Scientist: A tryptophan sits on a strand of this target, a eukaryotic peptidylprolyl isomerase, with several phenylalanines around it. Facing it is a 67-residue helical minibinder.

The target: MAAKFTKTVLEAGSGPLPQAKQFVTVAADLYLAEGNVGIWSTHKPSGFLFPANKPNPFTYQAGVGSVVPGWEEGVASMQVGEKARLQIPWQYAYGASGNPGFKIPPKADLIFEITVLSVK

The starting binder: QKELEKKKREEEEAYLLYKEAFAKIAEKNPRAAGELQFLFHMFESGDMSYEEFLEEMLKIMEEAENQ

Folding the sequences together gives this model.
């Protein structure tokens, strides 16, 4: 089976699904599945240029290839307002090479806990 | 005070460099542009030093130009 993600809904949404070319804003935490190692979080305080001690949601354009396939397709299945846990096999994340700059090792399955905050 | 001013300058410089790099590749290579966005967000969150940010941004830009 070649599923690009496995999703567990944590909180139901009621808004529309993101569509290609829309800008999606998410709150998220990213972990390596092995060991639950935290890699990235939008819940941390922002730096000096942005208000300190506030979360920094992440906005990207959907459907243009800017994020890895498991992320892209997982979020495409989520309504605005939905919170879910996405399990993304490494083949649909950063692959056999990983991404050393993001501290993602080779063949790393990912866990992505994400809330779709808005689309526009 | 001296460390605060350095951090402010690094954040301002990183933002300007990020905006310039993103504008150069956004239409040409959406994946690399997405990686820049993710990289800058990691820097903003304190998950990455200024030096690490600069090194990784250069790698992303180099790879984007060789595609």
């Amino acid at each position: 089976m070649a599923a690009k993600f496995t999703k567990t809904v944590l909180e139901a949404g009621s808004g529309p699904l993101p569509q290609a070319k829309q800008f999606v804003t998410v709150a998220a935490d990213l972990y390596l599945a092995e060991g639950n190692v935290g890699i990235w979080s939008t819940h941390k305080p922002s730096g000096f240029l942005f208000p300190a001690n506030k979360p920094n949601p992440f906005t990207y354009q959907a459907g243009v290839g800017s994020v890895v396939p498991g992320w892209e397709e997982g979020v495409a299945s989520m309504q605005v307002g939905e919170k879910a846990r996405l399990q993304i096999p490494w083949q649909y994340a950063y692959g056999a090479s990983g991404n050393p700059g993001f501290k993602i090792p080779p063949k790393a399955d990912l866990i992505f806990e994400i809330t779709v905050l808005s689309v526009k | 005070q001296k460390e605060l001013e350095k951090k402010k300058r690094e954040e301002e410089e990183a933002y300007l460099l990020y905006k310039e790099a993103f504008a150069k590749i956004a239409e040409k290579n959406p994946r690399a542009a997405g990686e820049l966005q993710f990289l800058f967000h990691m820097f903003e969150s304190g998950d990455m030093s200024y030096e690490e940010f600069l090194e990784e941004m250069l790698k992303i830009m180099e790879e984007a130009e060789n595609q």

How do they meet?

Colleague: The structures are models, and every effect on binding is predicted from them rather than measured. The binder's second helix sets Phe38 and His41 against that tryptophan, the target's Trp40, while its first helix lies along the target's loop from Gly47 to Leu49.

Scientist: What happens to the binder with Leu39Phe, Glu52Gln and Glu56Ile?

Colleague: They are predicted to destabilize the complex. Positions 39 and 56 still touch the target's Phe102 and Gly101, but neutral Gln52 loses the salt bridge to its Lys103. That may contribute, though the three mutations can't be separated.

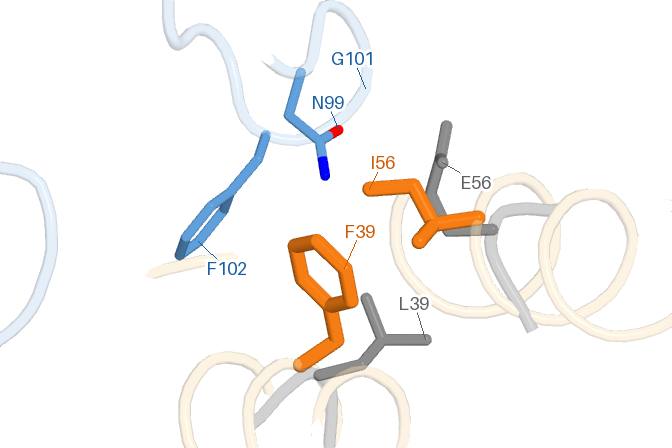
Leu39Phe and Glu56Ile near the target's Gly101 and Phe102, with old side chains gray, new ones orange and target residues blue. Throughout, dashed lines are the polar contacts of just the one model drawn; only those that persist from model to model count as bonds in the text.

Scientist: And Glu12Asp, Glu35Asp and Glu44Pro?

Colleague: Predicted stability falls. The shorter Asp12 no longer reaches the target's Leu49, while Asp35 stays against its Phe102. Pro44 keeps a backbone hydrogen bond to the target's Gly47 but gives up Glu44's bond to Asn56 and contact with Phe50. Proline also tends to strain a helix.

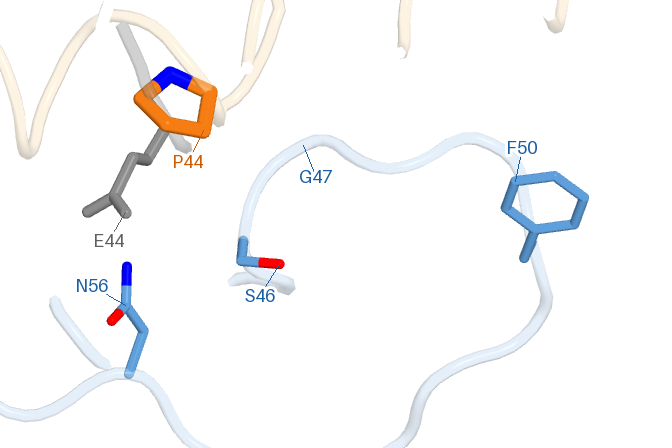
Glu44Pro beside the target's Gly47, Phe50 and Asn56.

Scientist: What about Lys8Arg with Leu39Asn?

Colleague: This pair is also expected to destabilize the complex. Arg8 loses lysine's hold on the target's Phe48, and Asn39 only grazes Gly101 and Phe102. A small polar amide probably covers an aromatic ring less well than leucine.

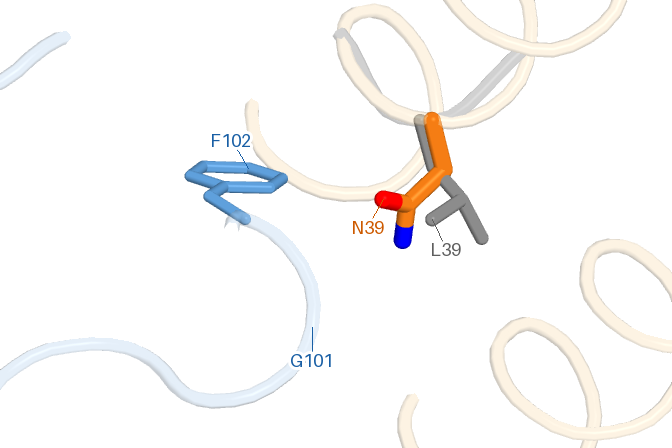
Leu39Asn near the target's Gly101 and Phe102.

Scientist: How do Lys8Ser and Asp47Gln fare?

Colleague: Predicted stability is essentially unchanged, so the starting design remains the current lead. Ser8 leaves the target's Phe48. Gln47 trades a salt bridge with the target's Lys44 for contact with Trp40 and a hydrogen bond to the Ser41 backbone, so gains may offset losses.

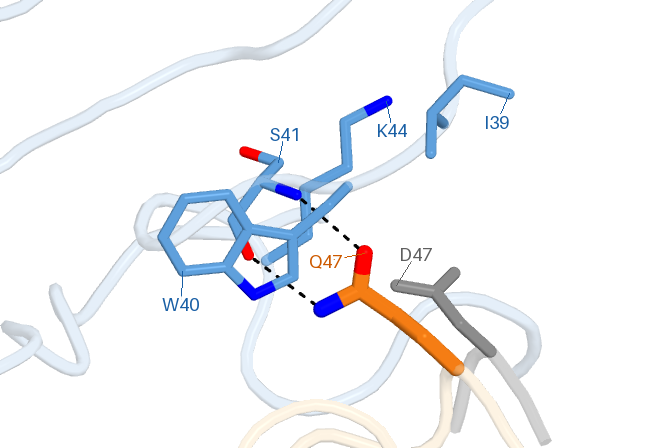
Asp47Gln among the target's Trp40, Ser41 and Lys44.

Scientist: And Glu44Arg with Glu56Gln?

Colleague: They make no appreciable difference to the prediction and aren't kept. Arg44 drops the bonds to the target's Gly47 and Asn56 but finds the backbone of its Phe50. Gln56 rests on the target's Gly101 as glutamate did, so that contact seems not to need a charge.

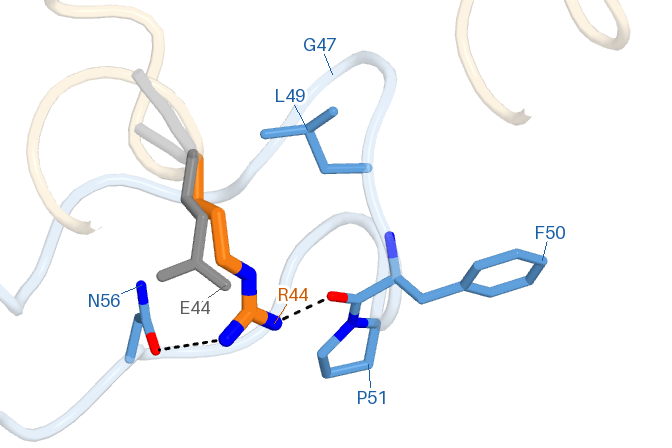
Glu44Arg near the target's Gly47, Phe50 and Asn56.

Scientist: What do Lys7Ala and Glu11Asp do?

Colleague: They are predicted to stabilize the complex, and this mutant becomes the current lead. Position 7 has no steady contact before or after. Asp11 keeps a hydrogen bond to the target's Leu49 backbone but loses the one to Phe48. That target ring changes partners, from the binder's Leu4 and Lys8 to its Tyr15, Phe40 and Phe43, and the aromatic company may explain the gain.

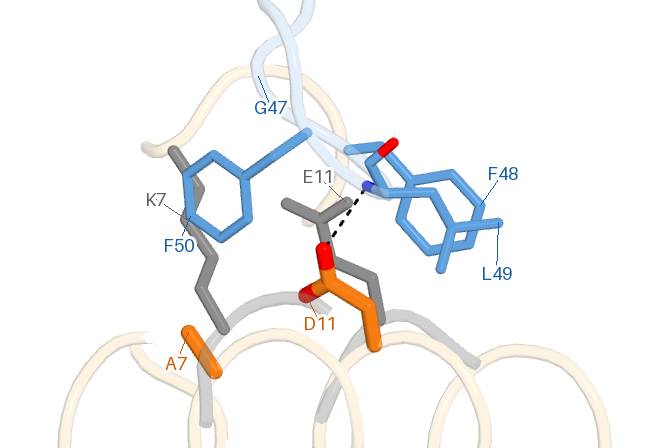
Glu11Asp and Lys7Ala by the target's loop from Gly47 to Phe50.

Scientist: Starting from there, what about Glu27Asp and Leu39Asn?

Colleague: The complex is predicted to lose stability. Position 27 stays off the interface. Asn39 does touch the target's Phe102, but the binder's Glu35 slips off that ring and its Arg31 off the target's Val68. Both Asn39 mutants fare worse, suggesting a preference for leucine.

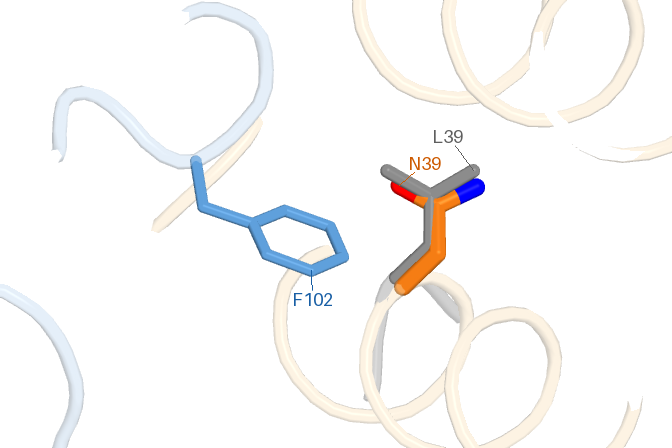
Leu39Asn against the target's Phe102.

Scientist: And Pro30Leu with His41Phe?

Colleague: Severe destabilization is predicted, with no reliable placement of the binder, so the new contacts are unknown. Pro30 had rested on the target's Val64, and His41 had hydrogen-bonded to its Trp40 and Asn56. Phenylalanine's ring can't make those bonds, a plausible cause, though Leu30 may share the blame.

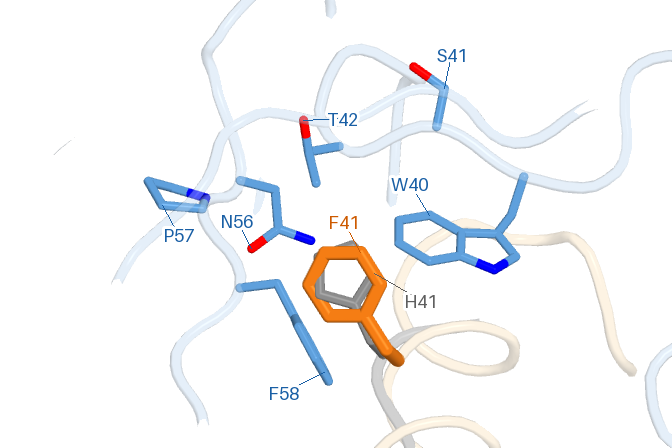
His41Phe among the target's Trp40, Thr42, Asn56 and Phe58.

Scientist: What comes of Phe43Val and Gly46Pro?

Colleague: They are predicted to destabilize the complex strongly. Val43 doesn't reach the target's Phe48, and the binder's Tyr15, Phe40 and Glu44 lose it too. Position 46 has no steady contact either way, but rigid proline in place of flexible glycine could distort the binder's loop.

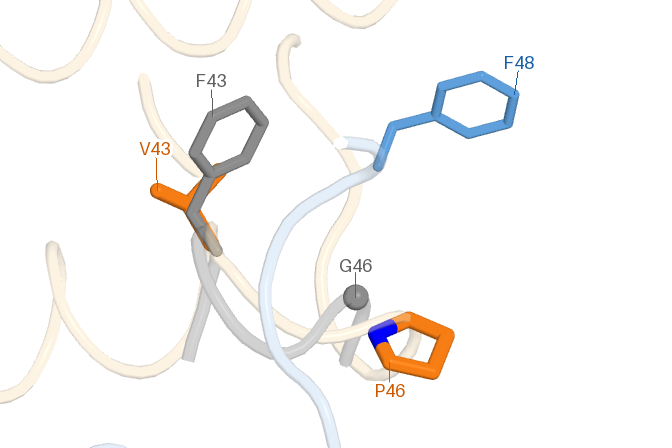
Phe43Val and Gly46Pro with the target's Phe48.

Scientist: How about Asp11Ala and Met42Glu?

Colleague: Predicted stability drops sharply again. Ala11 still touches the target's Leu49 but has no side-chain oxygen to bond with its backbone, and the aromatic cluster around Phe48 disperses. Where Met42 only brushed the target, Glu42 presses a charge against its Trp40, which is probably costly.

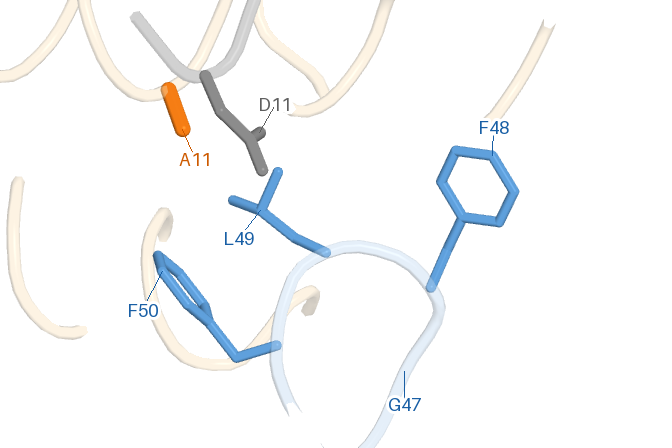
Asp11Ala beside the target's Phe48 and Leu49.

Scientist: And Asp11Glu, Gln37Ala and His41Ser together?

Colleague: That combination is predicted to destabilize the complex. Glu11 bonds to the backbone of the target's Phe48 instead of Leu49. Ala37 keeps contact with the target's Phe58 but loses a bond to the Thr59 backbone. Ser41 still bonds to the target's Trp40, yet seems too short to reach Thr42 and Asn56 as histidine did.

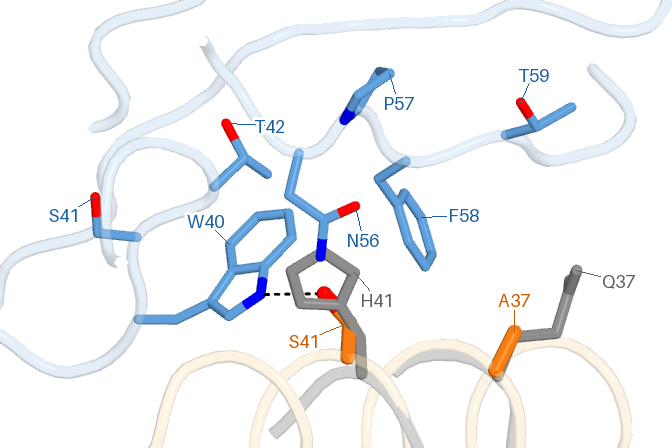
His41Ser and Gln37Ala near the target's Trp40, Asn56, Phe58 and Thr59.

Scientist: What about Arg31Ser with Glu44Asp?

Colleague: A less stable complex is predicted. Ser31 gives up arginine's contact with the target's Val68 and merely skims Gly65 and Ser66. Asp44 bonds extensively to the target's loop from Ser46 to Phe48, but the binder's Phe40 and Phe43 leave that phenylalanine. Added polar bonds may not repay lost nonpolar contact.

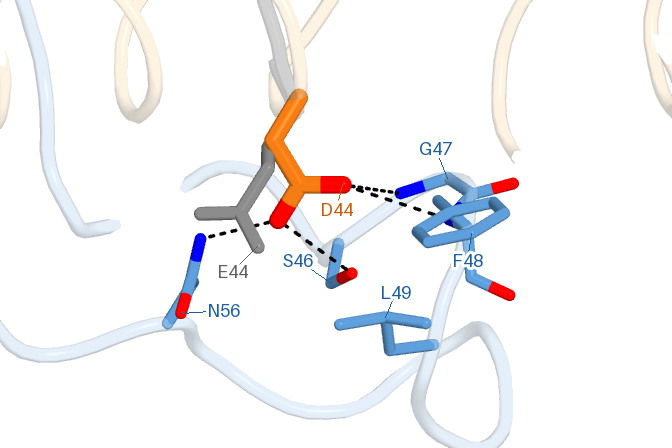
Glu44Asp near the target's Ser46, Gly47, Phe48 and Asn56.

Scientist: And Gln37Gly, Leu39Ile and Glu44Asp?

Colleague: These too are expected to destabilize it. Gly37 hardly touches the target's Phe58 and loses the Thr59 bond, and glycine tends to loosen helices. Ile39 keeps contact with the target's Phe102. Asp44 retains bonds to its Gly47 and Asn56, but the binder's aromatic rings again leave the target's Phe48.

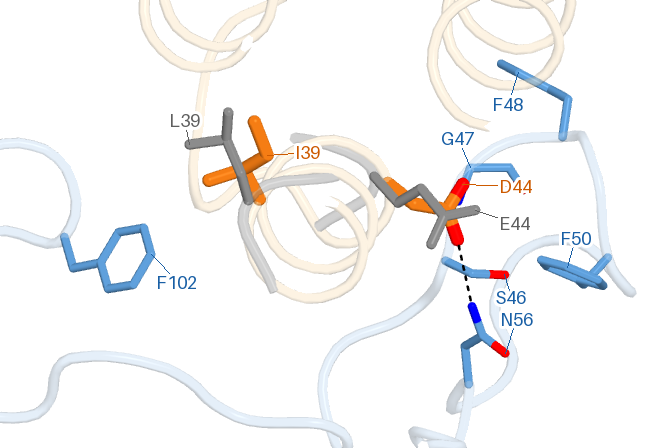
Glu44Asp and Leu39Ile with the target's Gly47, Asn56 and Phe102.

Scientist: What happens with Gln1Asn, Asp11Glu and Glu35Asp?

Colleague: The prediction is a more stable complex, making this the current lead. Position 1 stays clear of the target, and Asp35 touches its Phe102 as glutamate did. Glu11 now hydrogen-bonds to the backbone of the target's Phe48, Leu49 and Phe50, while the binder's Leu4, Ala7 and Lys8 meet Phe48. A carboxylate suits a loop's exposed amides, but Asp11Glu also appeared in a losing mutant, so context seems to matter.

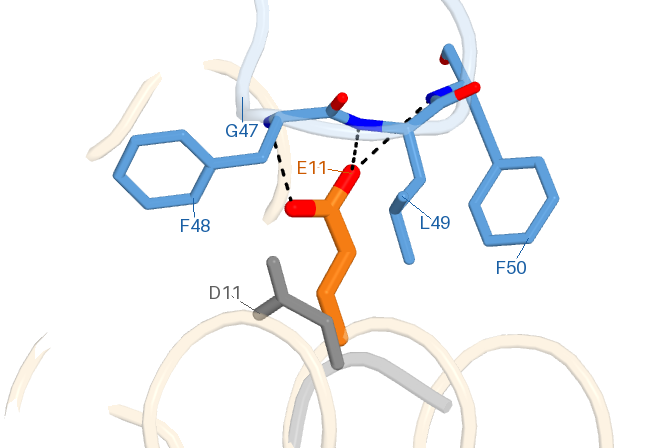
Asp11Glu along the target's loop from Gly47 to Phe50.

Scientist: From that design, what do Ala7Trp, Glu11Tyr and Asp47Glu do?

Colleague: They destabilize the modelled complex. Trp7 leaves the target's Phe48 and only grazes Leu49, while Tyr11 loses all of glutamate's backbone bonds. Glu47 forfeits the salt bridge to the target's Lys44 despite keeping its charge. Bulky rings seem a poor substitute for a carboxylate fitted to the loop.

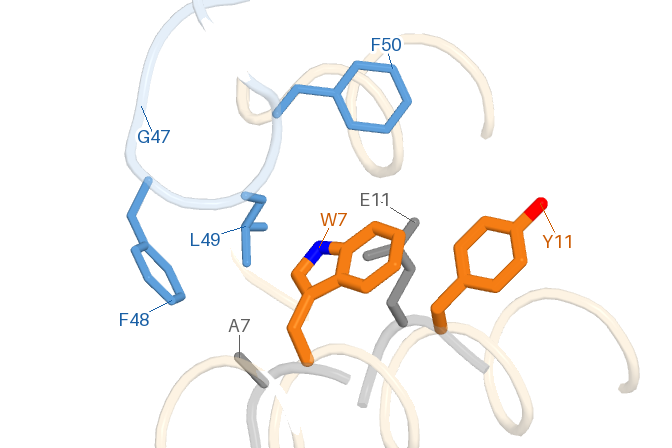
Glu11Tyr and Ala7Trp by the target's Phe48, Leu49 and Phe50.

Scientist: And Gln37Leu, His41Ser and Asp47Lys?

Colleague: A large loss of stability is predicted. Leu37 touches the target's Phe58 and Tyr60 but drops the Thr59 bond, and Ser41 again falls short of Thr42 and Asn56. Lys47 moves onto the target's Ile39, replacing the salt bridge to Lys44 with a like charge that may repel it.

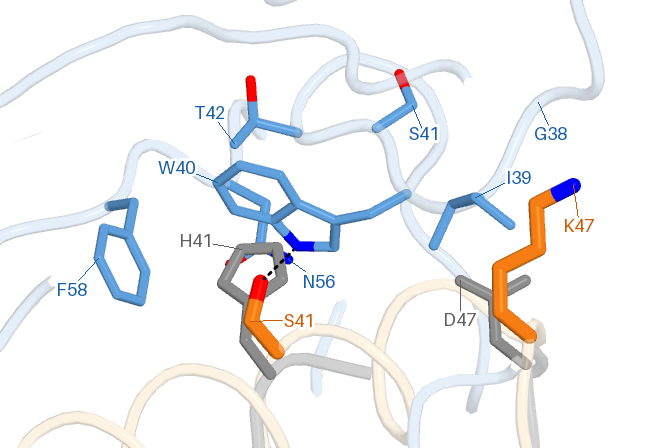
His41Ser and Asp47Lys near the target's Ile39, Trp40, Thr42 and Asn56.

Scientist: What about Glu12Leu with Gln37Ala?

Colleague: Together they are predicted to stabilize the complex, and they carry forward into the current lead. Glu12 only brushed the target's Leu49 and Phe50, whereas Leu12 settles against Phe50, a natural partner for a nonpolar side chain. Ala37, which favors helices, keeps contact with the target's Phe58, so the lost Thr59 bond appears dispensable.

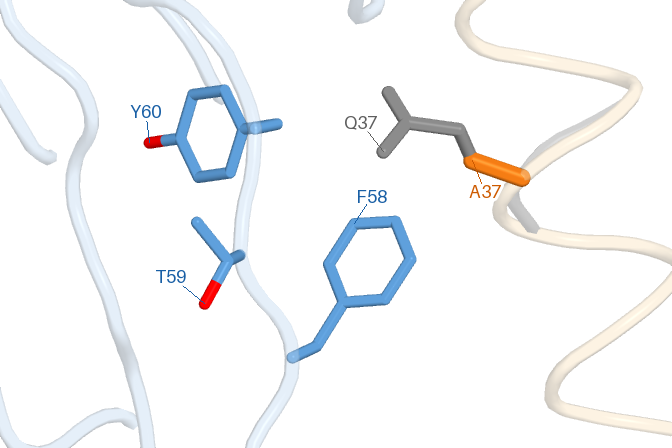
Gln37Ala beside the target's Phe58 and Thr59.

Scientist: And Arg31Thr with His41Gln?

Colleague: That mutant is predicted to destabilize the complex markedly. Thr31 exchanges contact with the target's Val68 for a bond to its Gly65 backbone. Gln41 keeps the bond to the target's Asn56 backbone but loses the Trp40 bond and Thr42 contact, and the binder's Phe38 leaves the target's Trp71. Glutamine apparently can't reproduce the histidine ring's fit, though Thr31 may contribute.

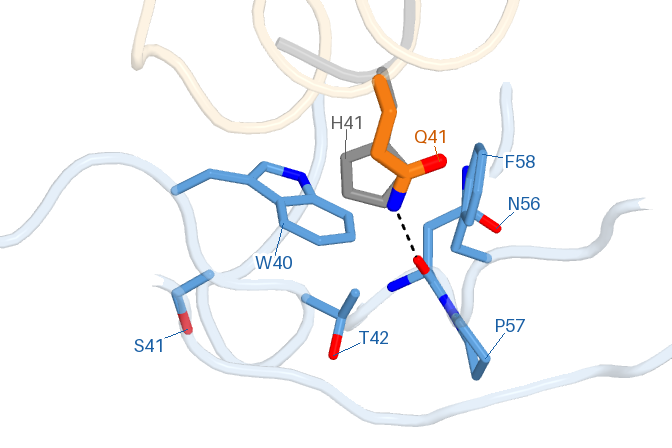
His41Gln among the target's Trp40, Thr42, Asn56 and Phe58.

Scientist: Which design comes out best overall?

Colleague: The one carrying Gln1Asn, Lys7Ala, Glu12Leu, Glu35Asp and Gln37Ala, with Glu11 restored. It is predicted to form a far more stable complex than the start, and its interface is modelled with confidence.

Its sequence: NKELEKAKREELEAYLLYKEAFAKIAEKNPRAAGDLAFLFHMFESGDMSYEEFLEEMLKIMEEAENQ

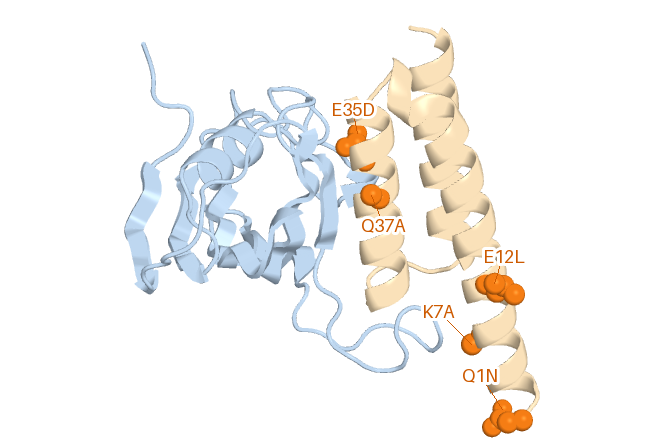
The final complex, with the target pale blue, the binder pale orange and side chains that differ from the start as orange spheres.

Scientist: So what does this target want from a binder?

Colleague: The predictions favor histidine at binder position 41, bonded to the target's Trp40 and Asn56; every mutant replacing it fares worse. Beside it, the binder's Phe38, never varied, meets the target's Trp40, Phe58, Trp71 and Phe102. They also favor an acid at 11 for the backbone of the target's Phe48 to Phe50 loop, and leucines at 12 and 39 against its Phe50 and Phe102. The binder's Arg31 covers the target's Val68, its Asp47 pairs with Lys44, and alanine suffices at 37.

Mutations always came in groups, so individual blame is uncertain. Still, the predictions argue against asparagine at binder position 39, a charge at 42, a small residue at 31, shrinking Phe43, proline at 44 or 46, lysine at 47, and bulky rings at 7 and 11.